Side-chain swaps in a minibinder against a RelE/ParE family toxin

The target is a type II toxin-antitoxin system RelE/ParE family toxin from Saprospirales.

Target sequence: MALRLEWTERAIIHLEELLNYWEDRNASKTYSLKLYSWIQTALKLLSYYPKSGRKTDNKRLFKKTVKDYFIYYTFDTNTLTIIAIIDIRRDPEYLKKFENIKIRH

Starting binder: DDEEEIKRKIREAQERFADALEEGGPEEQKQALRSLIEALKEAIDAAEDDDDADSEPTKRFLRILRRILRVAKKLLRLFRSQ

Structure prediction before any mutation:
């Protein structure tokens, strides 16, 4: 049985930002839609196999790579929660700092 | 409870859109997305009319709903520009 997907406000902001970014940089809107679809496909797979992502130094926080992005998430028995979507080319110190952020229940 | 019913309707609309992305054609994808947008608008209207609308939990719920709605509208624009 697939876990129920839930999005944090931060993750929704990140999704909106990446869609805006590619819409602005790409004369065709096709890549934004493809990226959205690839993200949704990855999340569907994670909803069945939540441990398939990579563990971070934060034991509760996992990450999965989709194209140029890390999708950060947590999960429990019933729910997979998308925490953030961050460009993997960000400064390593920024990514490390984010991975240490306290996850609230 | 009205909040849980609202959340359920939004989840169902989101699932239908995800199914359309995977198995449906462009018109099915757009229709599922329109349905999601309508569910979000109804949820926002209901939450704004709630007696608890000024409470912090309800204000946070409204912020989340409005952001999801903005993303859904952007996706619909992207489909229409294809």
């Amino acid at each position: 049985m697939a876990l129920r997907l839930e999005w944090t406000e931060r993750a929704i902001i990140h999704l909106e930002e990446l869609l805006n970014y590619w819409e602005d940089r790409n004369a065709s809107k096709t890549y934004s839609l493809k990226l959205y679809s690839w993200i949704q496909t990855a999340l569907k797979l994670l909803s069945y196999y939540p441990k398939s992502g990579r563990k971070t130094d934060n034991k509760r926080l996992f990450k999965k790579t989709v194209k140029d992005y890390f999708i950060y998430y947590t999960f429990d028995t019933n729910t997979l929660t998308i925490i953030a979507i961050i460009d993997i080319r960000r400064d390593p110190e920024y990514l490390k700092k984010f991975e240490n952020i306290k996850i609230r229940h | 409870d009205d909040e849980e019913e609202i959340k359920r309707k939004i989840r169902e609309a989101q699932e239908r859109f995800a199914d359309a992305l995977e198995e449906g054609g462009p018109e099915e994808q757009k229709q599922a997305l329109r349905s999601l947008i309508e569910a979000l608008k109804e949820a926002i209207d209901a939450a704004e009319d709630d007696d608890d609308a000024d409470s912090e939990p309800t204000k946070r719920f409204l912020r989340i709903l409005r952001r999801i709605l903005r993303v859904a509208k952007k996706l619909l624009r992207l489909f229409r520009s294809q």

All structures here are computed, and their implications for binding are predictions that no experiment has checked.

What do R63->E, I64->V and V71->T do to the starting binder, the first reference? The modelled interface deteriorates sharply, and no reliable pose emerges. In the binder's third helix, R63 forms a salt bridge with target E9, while I64 and V71 lie against target E9 and E16. Charge repulsion and a more polar position 71 are plausible causes, though neither is tested alone.

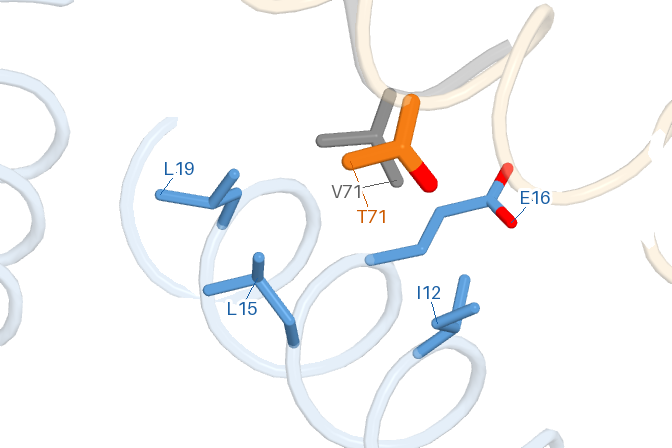
V71->T near target I12, L15, E16 and L19, with the old side chain gray, the new one orange and target residues blue. In every panel, a dashed line is a polar contact in that particular model; a bond that most other predictions lack is treated as absent in the text.

How does a variant with R11->M, R63->Y and I64->V compare? It ranks lower. M11, in the first helix, still touches target R4 without the clash of like charges, and V64 still meets target E9. Y63 rests on target E9 and I13, but both R63's and R67's salt bridges to E9 disappear, which may outweigh the gains.

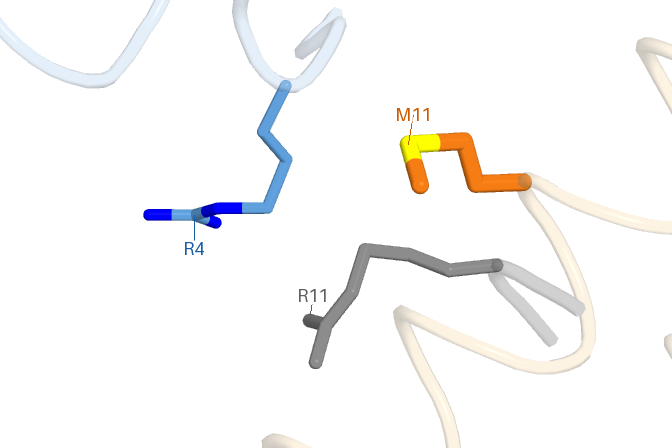
R11->M beside target R4.

What follows from R60->K, V71->Y and F79->T? Binding is far less likely, by the model, which finds no dependable pose. In the reference, R60 only grazes target E9, V71 meets E16 and F79 covers L33. Tyrosine may be too bulky at 71, but the swaps cannot be separated.

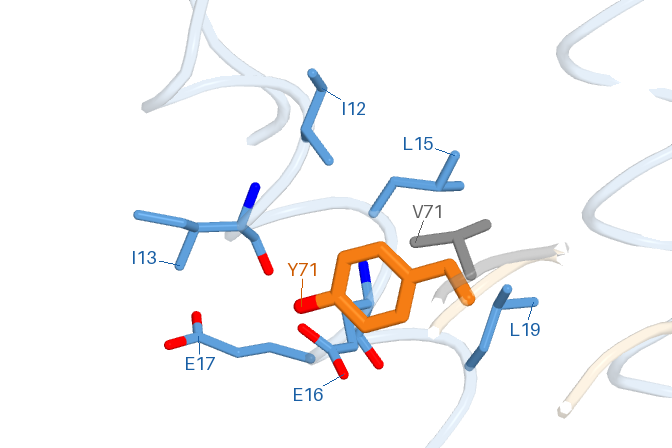
V71->Y overlaid on the reference pose, near target I12, L15, E16 and L19.

And R60->H, L78->Y and Q82->T? The rank is essentially unchanged. Late in the third helix, Y78 keeps leucine's contacts with target E23, K29 and L33, adds S32 and hydrogen-bonds to E23. H60 remains marginal, and the terminal T82 lets go of target L33. There seems to be room for a ring at 78.

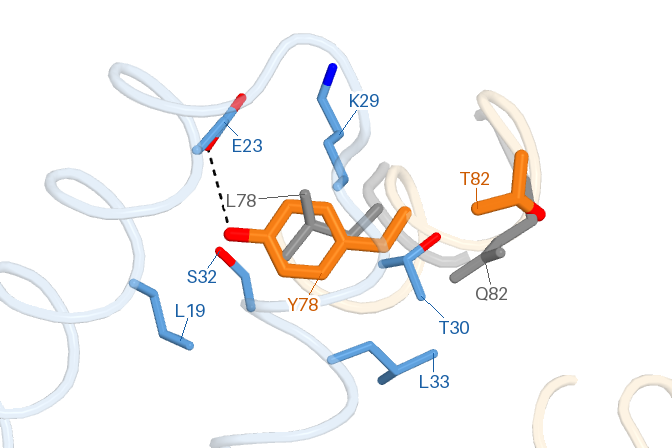
L78->Y and Q82->T near target E23, K29, S32 and L33.

Where do A18->V, E27->A and F79->A leave the design? The modelled interface improves, and this variant becomes the reference. V18 reaches target Q40, which alanine did not, and nearby binder Q14 gains hydrogen bonds to target Y36 and Q40. A79 hardly reaches target L33, but binder L21 now packs there. Position 27 makes no lasting contact either way. A better-seated first helix may explain the joint gain.

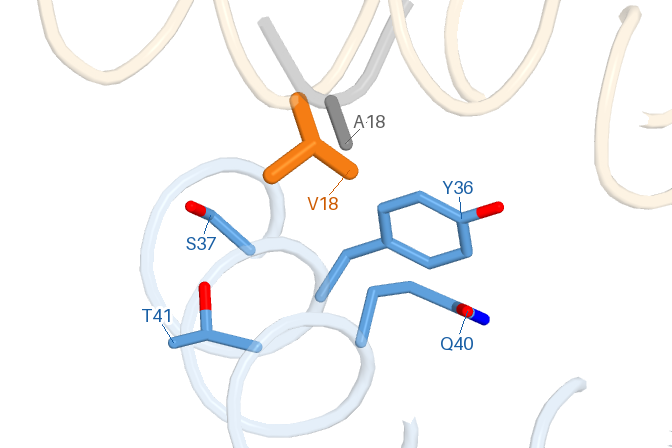
A18->V near target Y36, S37, Q40 and T41, with the old binder overlaid on the new pose.

What about K74->R, L78->E and Q82->E? A much weaker binder is expected, in a different pose. K74's hydrogen bond to target N20 and salt bridge to E23 give way to glancing contacts. E78 retains only target K29, and E82 loses T30 and L33. Added negative charge probably suits neither the greasy L33 nor the acidic E23.

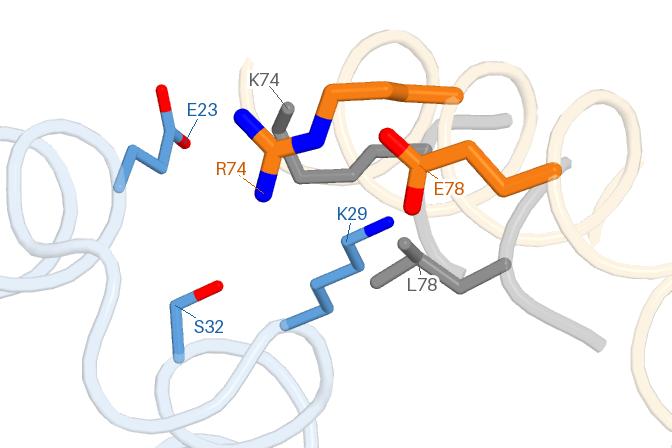
K74->R and L78->E near target E23, K29 and S32, with the old binder overlaid on the new pose.

Does E22->I alone matter? The variant ranks about level with the reference. This first-helix position gives up its hydrogen bond to target T41 and only brushes T41 and K44, while binder D19 picks up a salt bridge to K44. The T41 bond appears dispensable.

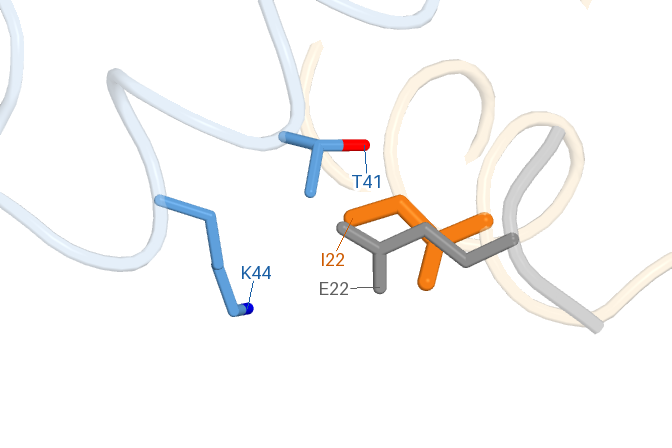
E22->I near target T41 and K44, with the old binder overlaid on the new pose.

How do V71->A, L75->I and L78->V fare together? They rank far lower, with no trustworthy pose. The original residues line the third helix against target E16, Y36, L33, K29 and E23. Shortening two and moving the branch point of the other plausibly leaves this face poorly filled.

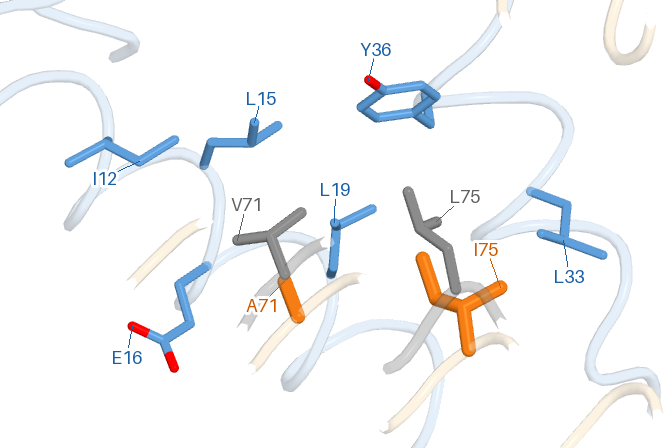
L75->I and V71->A overlaid on the reference pose, near target I12, L15, E16, L19, L33 and Y36.

What is the effect of I64->M, R77->K and L78->M? The model makes binding less likely. Both methionines reach further, M64 to target W7 and I12 and M78 to S32. However, K77 loses arginine's salt bridge to target E23, and binder Q14 loses its bond to Q40. Wider contact need not mean a better fit, although no single cause is clear.

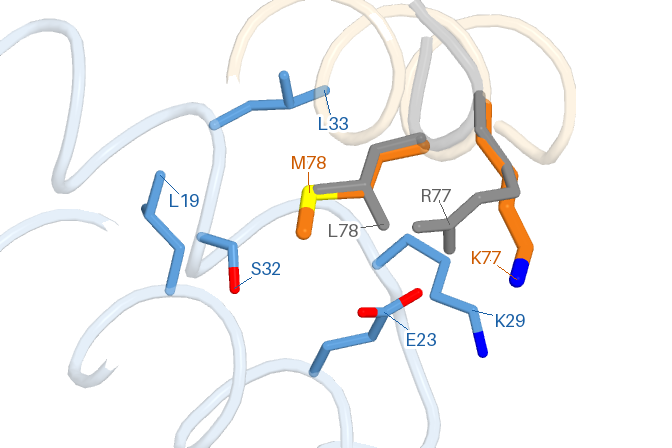
L78->M and R77->K near target E23, K29, S32 and L33.

What happens with just L78->D? The modelled interface deteriorates greatly and the pose changes. Leucine lies against target E23, K29 and L33, whereas aspartate holds none of them. A short, charged side chain presumably cannot cover this patch and may be repelled by E23.

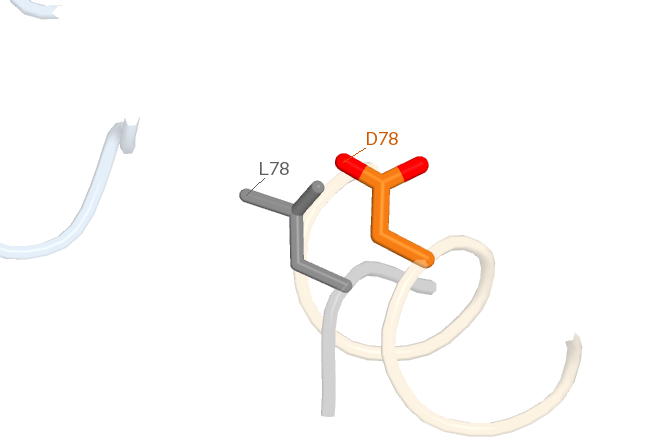
L78->D, with the old binder overlaid on the new pose and no target residues drawn.

How does the design respond to L21->I, E22->Q and I64->Y? It is expected to be a far weaker binder. I21 keeps target S37 but loses L33, and Q22 no longer hydrogen-bonds to T41. Y64 trades packing on target T8 and E9 for a faint touch on W7. Since the T41 bond was dispensable earlier, poor shape at 21 or 64 is the likelier explanation.

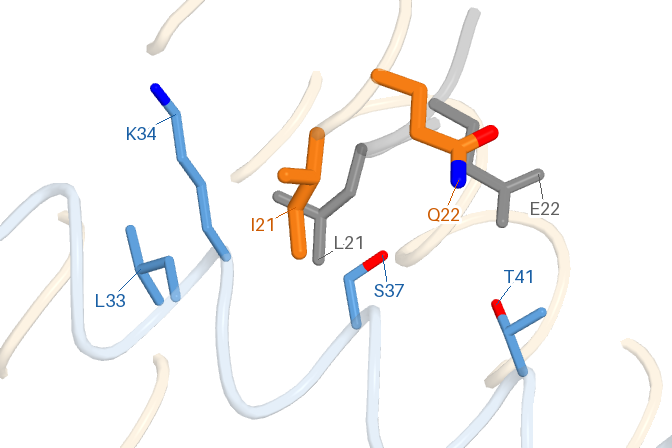
L21->I and E22->Q near target L33, K34, S37 and T41.

What comes of Q14->V, F17->V and L21->K? The rank drops steeply. Q14's hydrogen bonds to target Y36 and Q40, F17's packing on Y36 and L21's on L33 and S37 all vanish, and binder V18 and E22 lose their contacts too. With two shorter side chains and a charge replacing leucine, the first helix seems to lose its hold.

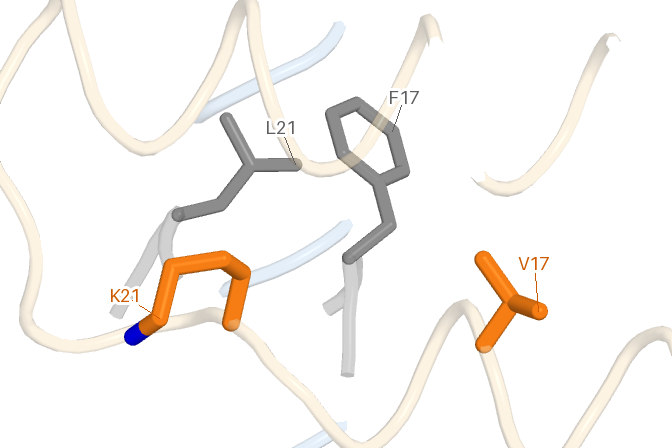
L21->K and F17->V, with the old binder overlaid on the new pose and no target residues drawn.

What does Q14->N do by itself? A stronger binder is expected, and it becomes the reference. Asparagine keeps both hydrogen bonds, to target Y36 and Q40, while binder R77 loses its salt bridge to E23. The contacts do not explain the gain, though a shorter amide may give up less flexibility to make the same bonds.

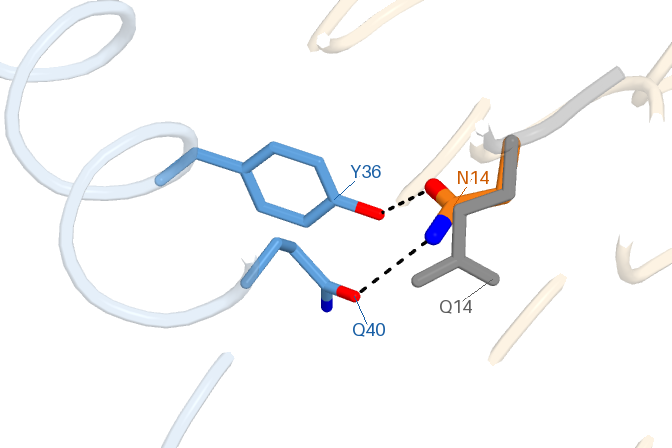
Q14->N beside target Y36 and Q40.

How about I64->V on its own? Binding is about as likely as before, by the model. Valine stays against target E9 and loses T8. That modest trimming appears harmless, which suggests that the other swaps drove the earlier setbacks involving V64.

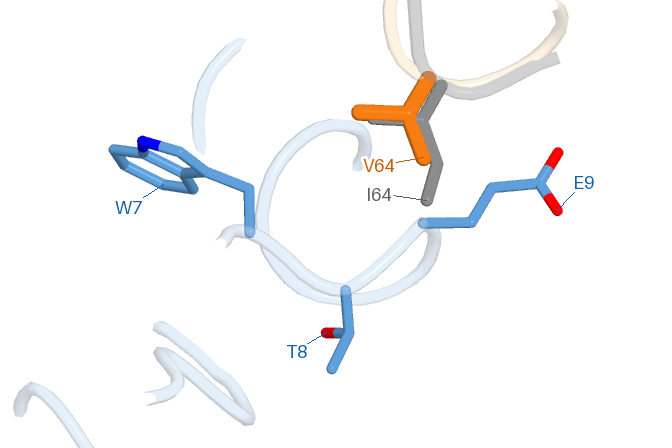
I64->V near target W7, T8 and E9.

Where does a variant with E3->I, N14->Q and L78->M stand? It ranks far below the reference. Position 3 stays off the interface, and M78 keeps leucine's contacts while adding target S32. The restored Q14 merely skims target Y36, with neither hydrogen bond. This fits a preference for asparagine, although the other swaps may contribute.

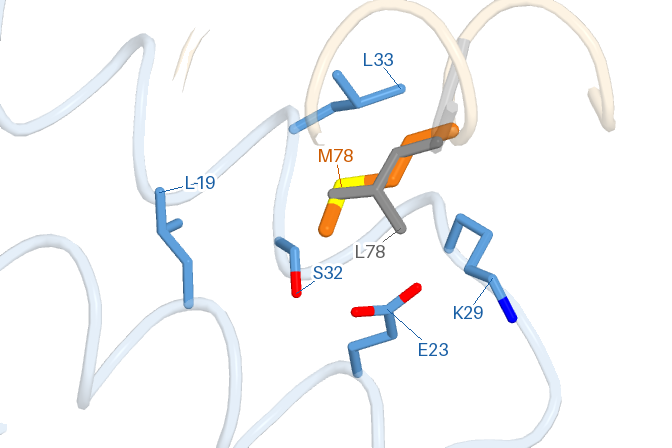
L78->M near target E23, K29, S32 and L33.

What changes with D1->E, E22->K and S55->T? The modelled interface is about as good as before. Loop positions 1 and 55 have no stable contact with the target. K22 hydrogen-bonds to target T41, as glutamate did, and also packs against it. A neutral hydroxyl can partner either charge, which may explain the tolerance.

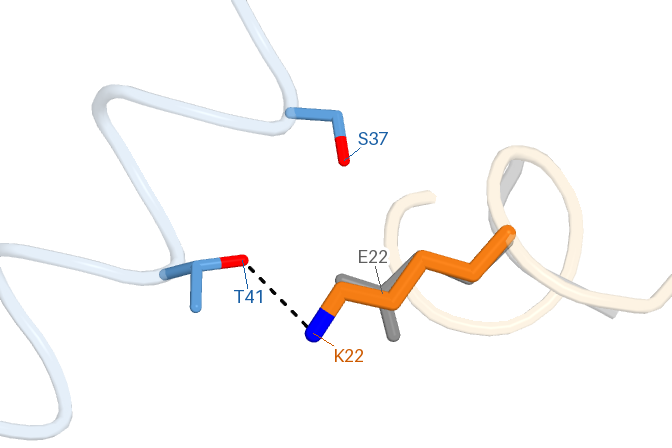
E22->K near target S37 and T41.

What results from E22->K, I68->M and V71->I? This variant ranks higher and becomes the reference. K22 keeps the bond to target T41. M68 extends from target I12 to W7, and I71 adds I12 and L15 to its E16 contact. Binder E15 and R77 gain salt bridges to target K44 and E23, while R67 loses one to E9. As K22 brought no evident gain before, fuller hydrophobic packing at 68 and 71 is the likely source.

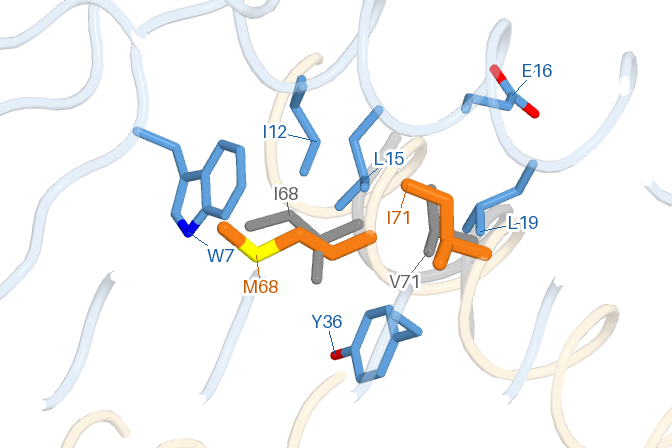
V71->I and I68->M near target W7, I12, L15, E16, L19 and Y36.

What do N14->H, R67->M and K74->H bring? The expected binding is weaker. H14 hydrogen-bonds to target Y36 but no longer to Q40. M67 packs on target E9, I12 and I13 but cannot keep arginine's salt bridge to E16. H74 loses the bond to target N20 and has only a hydrogen bond to E23 in place of a salt bridge. Extra packing apparently fails to repay these polar losses.

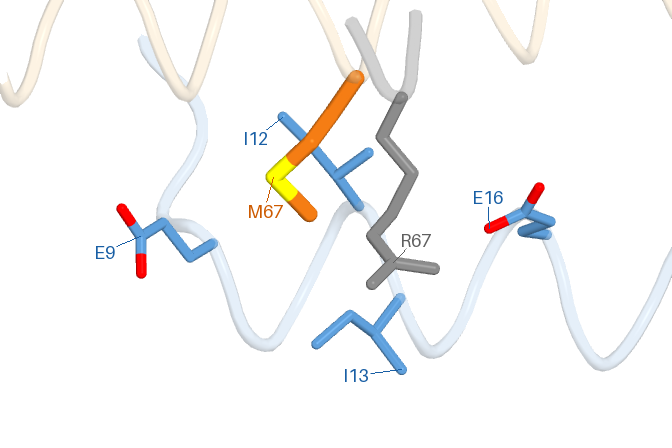
R67->M near target E9, I12, I13 and E16.

The best design overall therefore carries Q14->N, A18->V, E22->K, E27->A, I68->M, V71->I and F79->A. It ranks far above the start, and its interface is predicted with confidence.

Final binder: DDEEEIKRKIREANERFVDALKEGGPAEQKQALRSLIEALKEAIDAAEDDDDADSEPTKRFLRILRRMLRIAKKLLRLARSQ

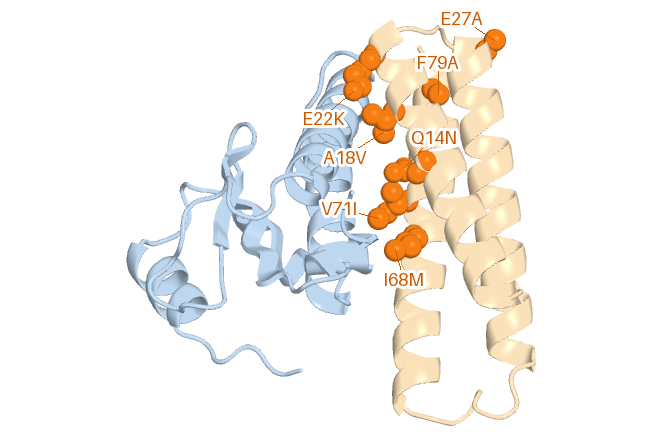
The final complex, with the target pale blue, the binder pale orange and side chains that differ from the start as orange spheres.

The predictions favor a binder that grips this target with two helices. On the third helix, they favor hydrophobic side chains that fill the surface: isoleucine or valine at 64, M68 and I71 over target W7, I12 and L15, L75 against Y36, and leucine or possibly tyrosine at 78 against L33. Alongside these, the positive R63, R67, R70, K74 and R77 match the target's acidic row of E9, E16 and E23.

On the first helix, the predictions favor a short amide at 14 bonding to target Y36 and Q40, backed by hydrophobic F17, V18 and L21, with E15 pairing with target K44. Position 22 is permissive. The clearest thing to avoid is an acid at 78. On the weaker evidence of combined swaps, the predictions also disfavor removing the positive charges at 63, 67 or 74, placing a small, polar or aromatic residue at 71, and shrinking F17 or replacing L21.